Substitutions in an antibody Fv against a Thiohalophilus STAS domain protein

The target is a STAS domain-containing protein from Thiohalophilus sp.: MSVSSEQVNHGKECIIRIGDRLVYRLYREFRQAYTDCDPATELITVDLQNTRYIDSSALGMMLLLKKHARDNQRQIRMINVSDTILRAFEIVQLDTQFDISSSTTEKRQHAT

The starting Fv, numbered sequentially along its heavy (H:) and light (L:) chains, is: VH: EVQLVQSGAEVKKPGASVKVSCKASGYTFTDYIMHWVRQAPGQGLEWMGRINPEDGITNYAQKFQGRVTMTRDTSISTAYMELSRLRSDDTAVYYCARIGLDYWGQGTLVTVSS VL: QSVLTQPPSVSEAPRQRVTISCSGSSSNIGKSAVHWYQQLPGKAPKLLIYYNNNRPAGVSDRFSGSKSGTSASLAISGLQSEDEADYYCAAVDSKTLYYVFGGGTKLTVL

This is the structural model for those sequences.
């Protein structure tokens, strides 16, 4: 399973769960996951607990999510980000664009 | 426990402005969008707009565009709603309400009279 | 005027059942979940039903919700005097992303 979504938190939050890899091939599935959330969704949470790899396209995919969220009046956060993936996000400067918390359950803001 | 505590009642003259505060506790203030909803005496609920407290981005109902300003101070977990050029039909109880309108402040009565 | 249509009042005897209707359109109830709020006299609204038919913790199972097409319904069974309140339906309009409300229904327990 590469991308799945679920409405939670009394229907106001949509959780998008990424599988092993966040790569360009997932672009359509990832986009569909957040565009299909209920119009009342005010928070999109990207759950990376099972994610071990990202490629350079992950920045573009997350920036499209950010544009979607702004256009649809939604907040975004990323949770359960491993240290390996957090370092990959730092290389592409995703860590400065999003509210990120690590897989150790300690919330981390900007790394830089 | 989630609490939204609003500023006290206000009496204003037509043409003035009012700024209502809403202090949040029991959750991380920047995690959730804050809404403002008003209720004229004996009337129903009217959505005014929302603010994303993380980045300060707002969206207003068209009726209030140009008269309403929603802001926040993240250092004290407080949202604000300011309504300008008040008229008598702005007399209402003003509520803050958290994401999905799940928790509401106690309300702030604003009376506009000459 | 309210965007969603509710009856202005309903009444019923104690221990009986009442239903409050909420009518909308394809752009709101037709595409988005319906929520219900109870407003006791002099109090702020309180979330009663979310996402069509779910109850938050602390809300009695005497309250239930349903949605069909562009309409929704709140049912209250075993009516008690403390149920006297105004009841509002709400949804998000998919075109504007505004919350829209019904005009409210005043429930009287006879």
């Amino acid at each position: 399973m590469s991308v799945s979504s679920e409405q939670v938190n009394h229907g106001k939050e949509c959780i998008i769960r990424i599988g092993d890899r966040l790569v360009y091939r997932l672009y359509r599935e990832f986009r569909q996951a957040y565009t299909d959330c209920d119009p009342a969704t005010e928070l999109i949470t990207v759950d990376l607990q099972n994610t071990r790899y990202i490629d350079s396209s992950a920045l573009g995919m997350m920036l499209l999510l950010k544009k979607h969220a702004r256009d649809n009046q939604r907040q975004i956060r990323m949770i359960n980000v491993s240290d390996t993936i957090l370092r990959a996000f730092e290389i592409v400067q995703l860590d400065t664009q999003f509210d990120i918390s690590s897989s150790t359950t300690e919330k981390r803001q900007h790394a830089t | 426990e989630v609490q939204l505590v609003q500023s006290g009642a206000e009496v204003k003259k037509p043409g003035a402005s009012v700024k209502v505060s809403c202090k949040a506790s029991g959750y991380t203030f920047t995690d959730y969008i804050m809404h403002w909803v008003r209720q004229a005496p004996g009337q129903g609920l009217e959505w005014m707009g929302r603010i994303n407290p993380e980045d300060g981005i707002t969206n207003y109902a068209q009726k209030f565009q140009g008269r309403v300003t929603m802001t926040r101070d993240t250092s004290i977990s407080t949202a604000y709603m300011e309504l300008s050029r008040l008229r008598s039909d702005d007399t209402a109880v003003y509520y803050c309400a958290r994401i999905g309108l799940d928790y509401w402040g106690q309300g702030t009565l604003v009376t506009v009279s000459s | 005027q309210s965007v969603l249509t509710q009856p202005p009042s309903v009444s019923e005897a104690p221990r009986q059942r009442v239903t409050i209707s909420c009518s909308g359109s394809s752009s709101n109830i037709g595409k988005s979940a319906v929520h219900w709020y109870q407003q006791l006299p002099g109090k702020a609204p309180k979330l009663l039903i979310y996402y069509n038919n779910n109850r938050p913790a602390g809300v009695s199972d005497r309250f239930s919700g349903s949605k069909s097409g562009t309409s929704a319904s709140l049912a209250i069974s075993g009516l008690q005097s403390e149920d006297e309140a105004d009841y509002y339906c709400a949804a998000v309009d998919s075109k504007t992303l505004y919350y829209v409300f019904g005009g409210g229904t005043k429930l009287t327990v006879l």

All structures and binding effects here come from computation, not measurement.

Does L:L97Q help or hurt? It hurts predicted binding badly. L:L97, in CDR-L3, rests against target N72 and Q73, and with glutamine the Fv has no reliable placement. This spot may need a nonpolar side chain despite its polar neighbours. The starting design remains the current lead.

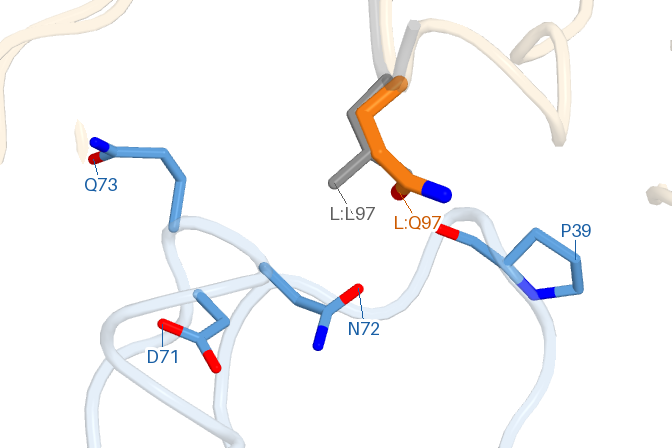
L:L97Q beside target N72 and Q73, with the old side chain gray, the new one orange and target residues blue. These views use one predicted model apiece and draw its polar contacts as dashes; the discussion ignores those that don't recur across predictions.

Which direction does binding move with H:I99F/L:A57L? Upward, in the prediction, and this becomes the current lead. In CDR-H3, phenylalanine keeps isoleucine's contacts with target K12 and E42 and adds N9 and L43, while H:G100 gains a backbone hydrogen bond to target K12. Neither residue at L:57 steadily touches the target, so the broad ring is the likelier cause, though this trial cannot separate them.

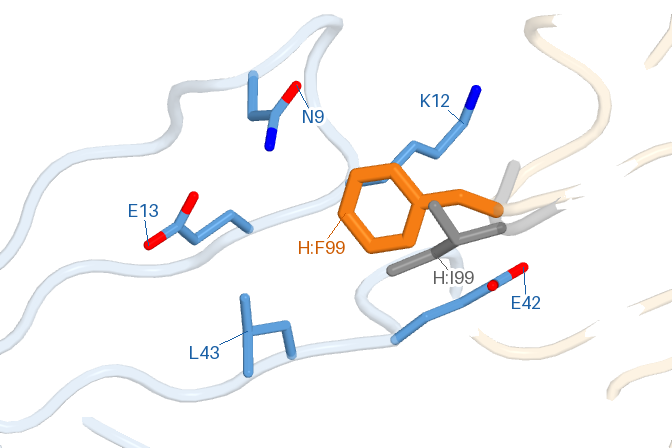
H:I99F among target N9, K12, E42 and L43.

What is the binding verdict on H:G100Y/H:D102N? Unfavourable: much weaker predicted binding. The H:G100 backbone hydrogen-bonds to target K12 and E42, whereas H:D102 only grazes target H10. No dependable complex emerges, perhaps because tyrosine crowds those backbone bonds.

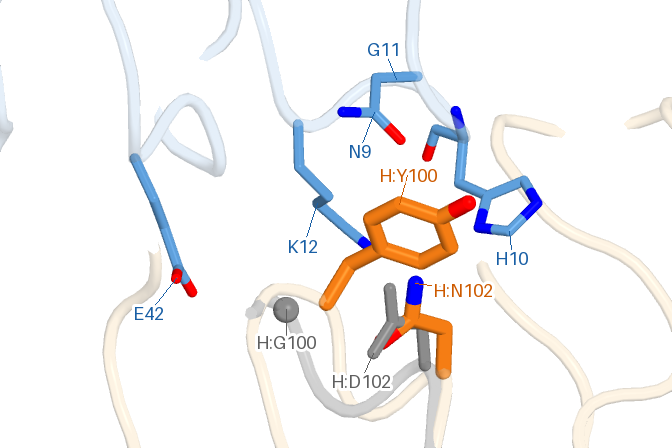
H:G100Y/H:D102N overlaid on the earlier pose, near target H10, K12 and E42.

How is the thermodynamic favourability of binding affected by H:R50N/H:G100K/L:S32F? It is predicted to fall steeply. Besides the glycine, this replaces H:R50, which lies against target Q73, and L:S32, which hydrogen-bonds to target D38 and touches P39. The variant cannot be placed with confidence, and any of the three could be responsible.

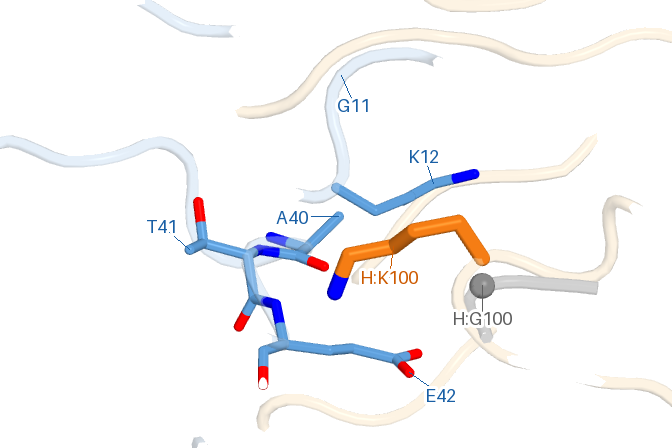
H:G100K overlaid on the earlier pose, near target K12 and E42.

Would one anticipate L:Y51F/L:V92L binding less well than the current lead? Yes, far weaker binding is expected. Without its hydroxyl, the L:51 ring keeps target G11 and D38 but trades Q7 for K12. Leucine, like valine, touches target P39 and A40. H:G100 and L:H35 lose their interactions with target K12, which may explain the cost.

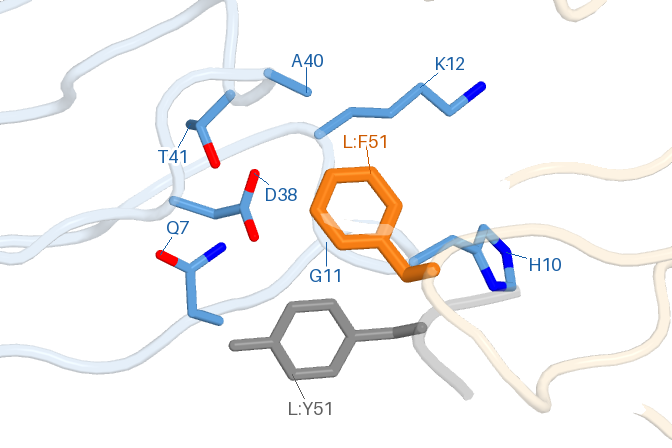
L:Y51F near target Q7, G11, K12 and D38.

Does H:D31G help or hurt? It helps predicted binding and joins the current lead. This CDR-H1 position gives up packing and a salt bridge with target R77 but keeps its backbone hydrogen bond there. The contacts do not explain the gain; possibly the salt bridge fails to repay the cost of stripping water from the charges.

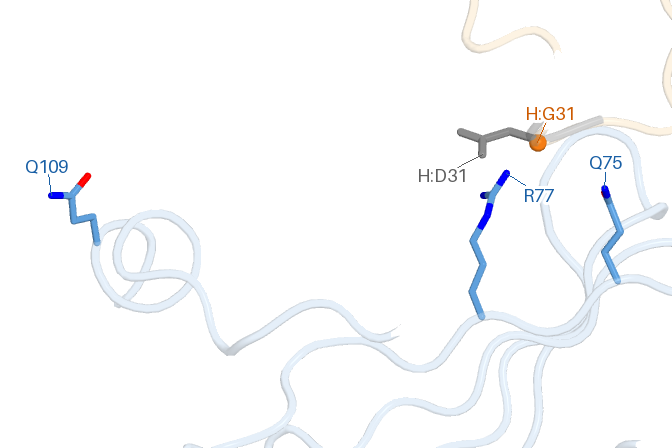
H:D31G beside target Q75 and R77.

Which way does binding move with H:G31N/H:I33Y/H:F99I? Sharply downward, as modelled. Asparagine adds contact with target Q75 and R77, and tyrosine reaches target Q73 and R74. Isoleucine, however, loses target N9 and L43, and the bond from H:G100 to target K12 disappears. That fits a role for phenylalanine without isolating it.

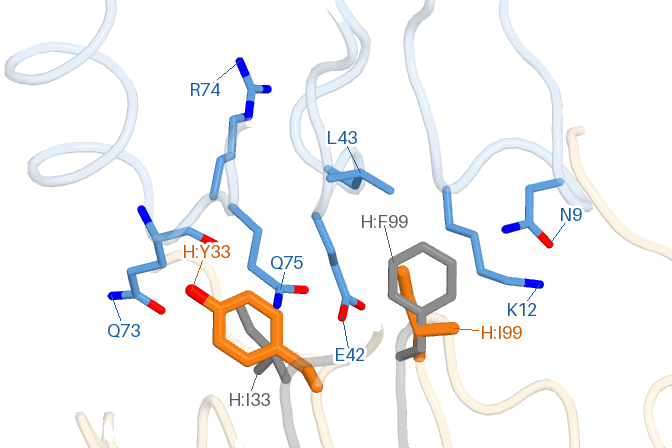
H:F99I/H:I33Y with target K12, E42, Q73 and Q75.

What is the verdict on H:G100Y alone? Unfavourable: computed binding is far weaker. A backbone that bonds to target K12 and E42 now carries a bulky ring, and no credible pose results. The loop probably needs glycine's small size or flexibility to approach so closely.

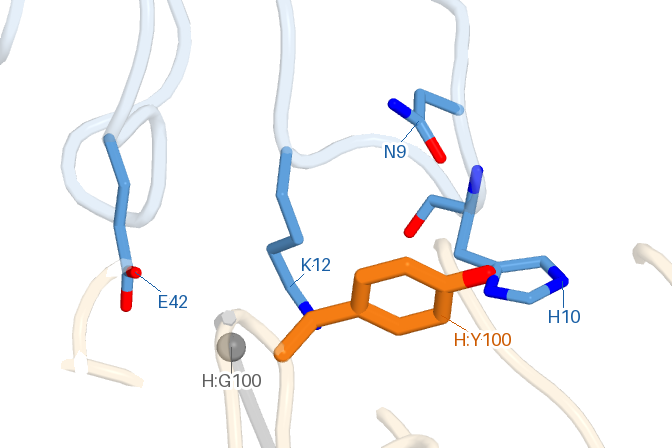
H:G100Y overlaid on the earlier pose, near target K12 and E42.

How does H:G100N/L:Y51K/L:L97T affect the favourability of binding? It drops greatly in the prediction. The substitutions remove the glycine, the ring against target Q7, G11 and D38, and the leucine against target N72. The binding geometry becomes uncertain, as it does with earlier single substitutions at H:100 and L:97.

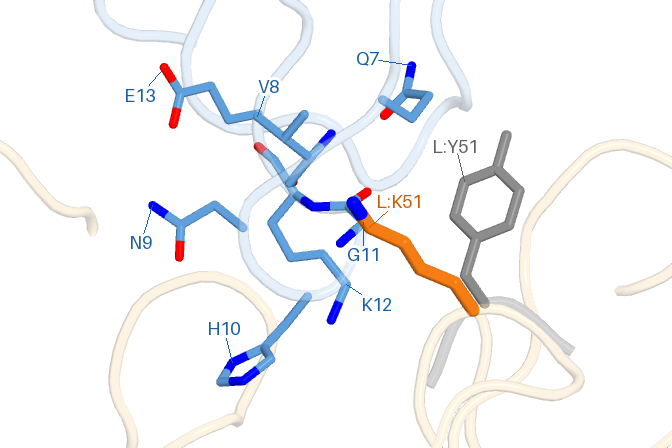
L:Y51K overlaid on the earlier pose, near target Q7, G11 and K12.

Would one expect L:S32L to bind less well than the current lead? Yes, much weaker binding is anticipated. This CDR-L1 serine hydrogen-bonds to target D38 and touches P39, while the leucine variant finds no settled position. A larger, greasy side chain plausibly fits poorly beside the carboxylate.

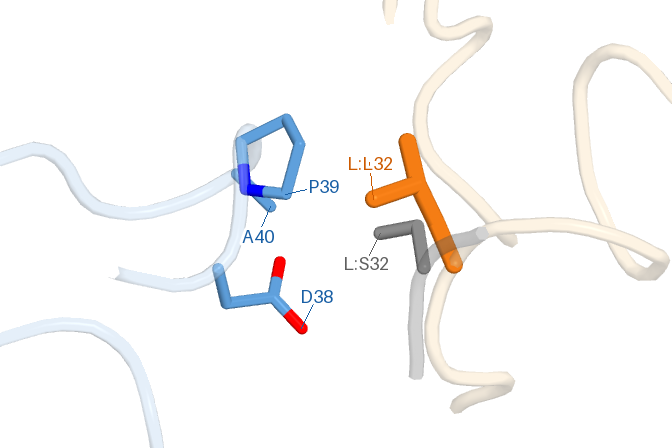
L:S32L beside target D38, P39 and A40.

Does H:D102S/L:L97V help or hurt? It hurts modelled binding severely. Serine, like aspartate, makes only glancing contact around target H10. Valine merely brushes target P39 and N72, whereas leucine sits against N72. Shorter reach at L:97 is a reasonable suspect, though the lost charge may also matter.

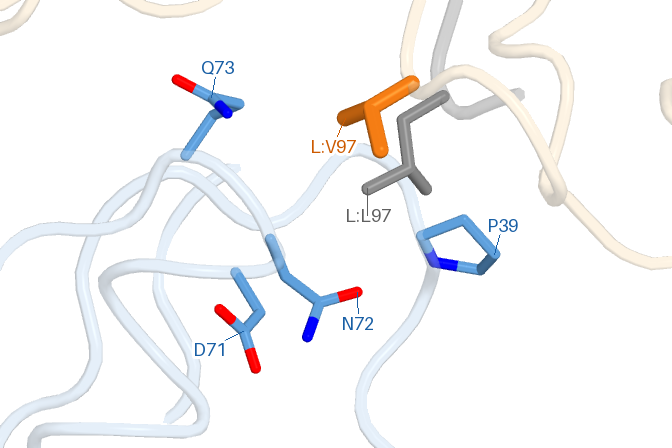
L:L97V near target P39, N72 and Q73.

In which direction does H:P53Y/L:K31D move binding? Far downward, by prediction. H:53 loses a faint contact with target Q75, and L:31 still skims target D38 and P39, so contacts explain little. Losing proline may reshape CDR-H2, or the new aspartate may repel target D38.

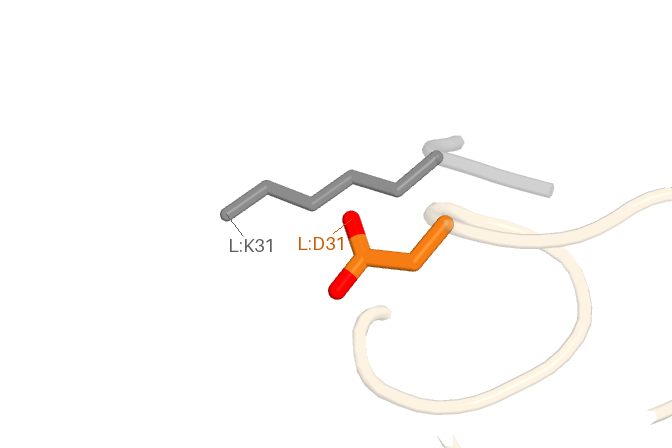
L:K31D, with no target residue close enough to draw.

What is the binding verdict on H:R98K/L:Y51N/L:Y99W? Favourable: predicted binding is stronger, and all three enter the current lead. Tryptophan presses against target K12 and A40, which tyrosine only grazes, and H:D102 gains a salt bridge to target K12. These gains may outweigh asparagine's sparse contact at L:51 and the lost bond from L:S32 to target D38. H:98 makes no steady contact either way, and no substitution earns sole credit.

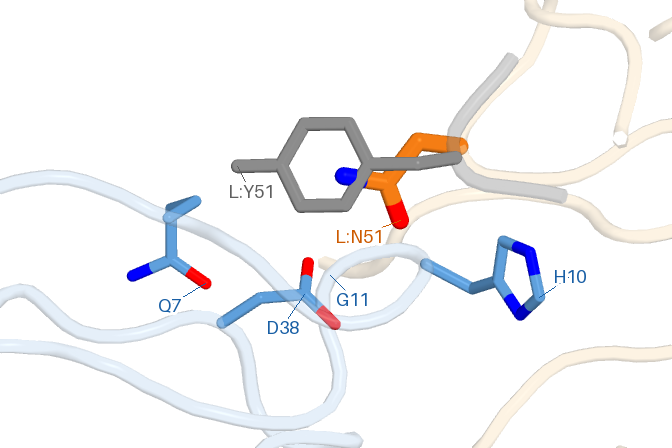
L:Y51N near target Q7, H10, G11 and D38.

How is thermodynamic favourability affected by H:I33F/L:Y50R? It is computed to go down sharply. Phenylalanine adds target Q73 and R74 to isoleucine's E42 and Q75, and the framework arginine adds a hydrogen bond to target H10. Yet H:Y32, L:L47 and L:W99 lose hold of target Q75, H10 and A40, respectively, suggesting that the new contacts disturb the surrounding fit.

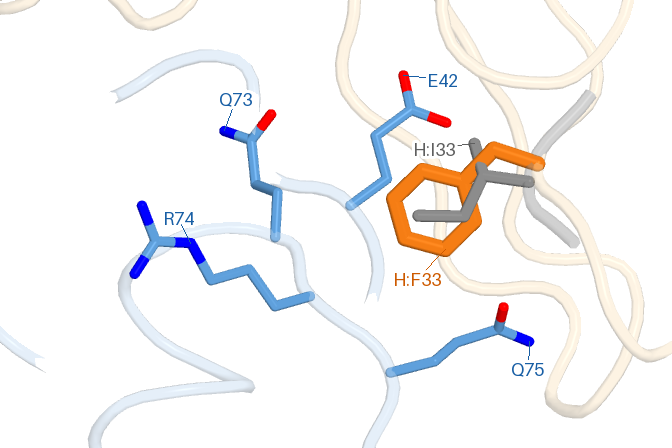
H:I33F beside target E42, Q73, R74 and Q75.

Would one anticipate weaker binding from H:F99G/H:Y103D than from the current lead? Yes, weaker binding is predicted. The ring spans target N9, K12, E13, E42 and L43, while glycine scarcely reaches K12 and E42. H:103 has no steady contact before or after, so lost packing is the likelier cause.

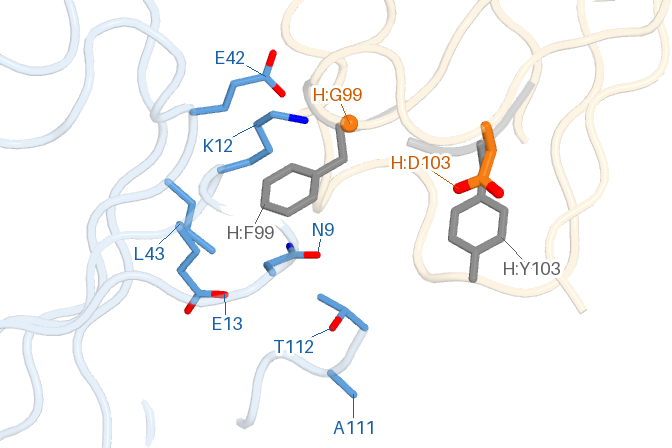
H:F99G/H:Y103D with target N9, K12, E42 and L43.

Does H:G31F/L:V92I help or hurt? It hurts predicted binding greatly. Phenylalanine lies against target R77 and R108 but forfeits the backbone bond to R77, and H:Y32 loses its bond to target Q75. Isoleucine retains target P39 and A40. Disruption of CDR-H1 seems plausible, although extra bulk at L:92 could contribute.

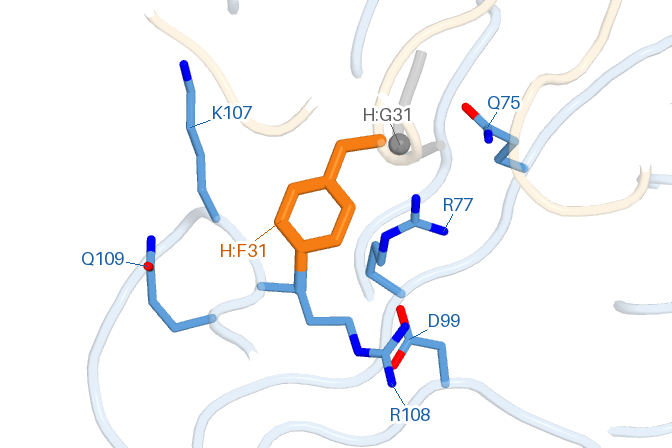
H:G31F near target Q75, R77 and R108.

Where does binding move with H:N59S/H:G100Y/L:S32R? Steeply downward, as computed. The original residues contact target Q73, K12 and E42, and P39, respectively, and the variant has no trustworthy pose. H:G100Y is already damaging alone, so little can be inferred about its companions.

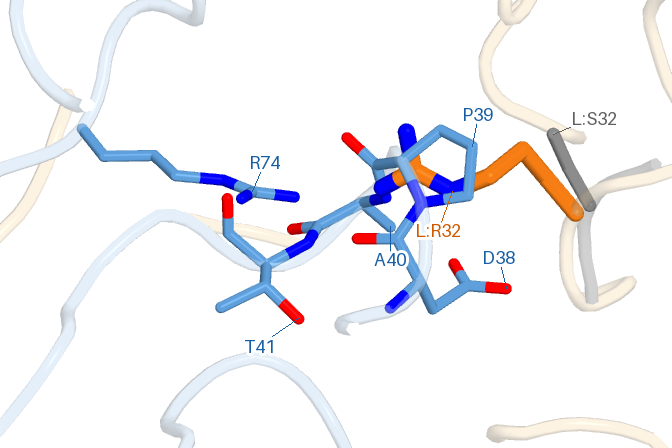
L:S32R overlaid on the earlier pose, near target D38 and P39.

What is the verdict on L:S32N? Unfavourable: much weaker binding is predicted. Asparagine touches target P39 just as serine does, while H:R50 loses its hydrogen bond to target Q73. Local contacts do not explain so large a drop, but alongside leucine's result it suggests that size matters here, even for a polar residue.

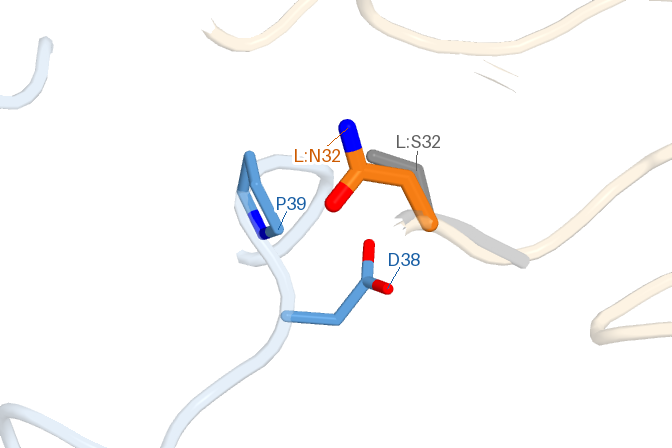
L:S32N beside target D38 and P39.

The best design carries H:D31G/H:R98K/H:I99F/L:Y51N/L:A57L/L:Y99W. It has a confidently modelled interface and is predicted to bind far better than the start: VH: EVQLVQSGAEVKKPGASVKVSCKASGYTFTGYIMHWVRQAPGQGLEWMGRINPEDGITNYAQKFQGRVTMTRDTSISTAYMELSRLRSDDTAVYYCAKFGLDYWGQGTLVTVSS VL: QSVLTQPPSVSEAPRQRVTISCSGSSSNIGKSAVHWYQQLPGKAPKLLIYNNNNRPLGVSDRFSGSKSGTSASLAISGLQSEDEADYYCAAVDSKTLYWVFGGGTKLTVL

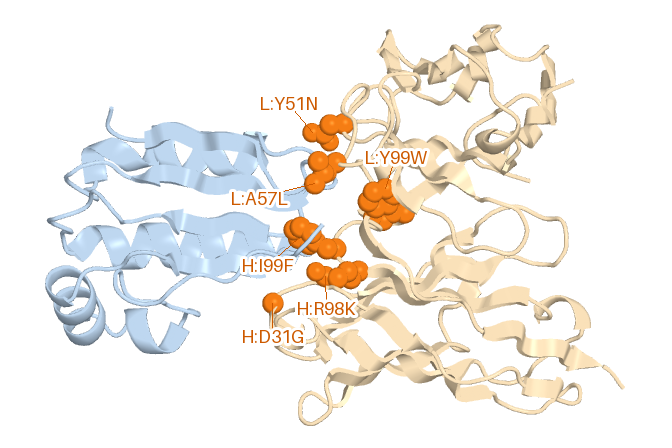
The final complex, with the target pale blue, the binder pale orange and the changed side chains as orange spheres.

The predictions favour a binder that encloses target K12 and E42, with phenylalanine at H:99, glycine at H:100 for backbone hydrogen bonds, aspartate at H:102 for a salt bridge and tryptophan at L:99. Of these, only the glycine is tested alone. They also favour backbone bonds from CDR-H1 to target Q75 and R77, with glycine at H:31, a small serine at L:32 beside target P39, and leucine at L:97 against target N72 and Q73.

They argue against adding a side chain at H:100, enlarging L:S32 or making L:97 polar. Aromatic rings at H:33 and larger residues at L:92 also look risky, though these appear only in combinations. Against this target, added contact tends not to improve predicted binding when existing backbone hydrogen bonds are lost along the way.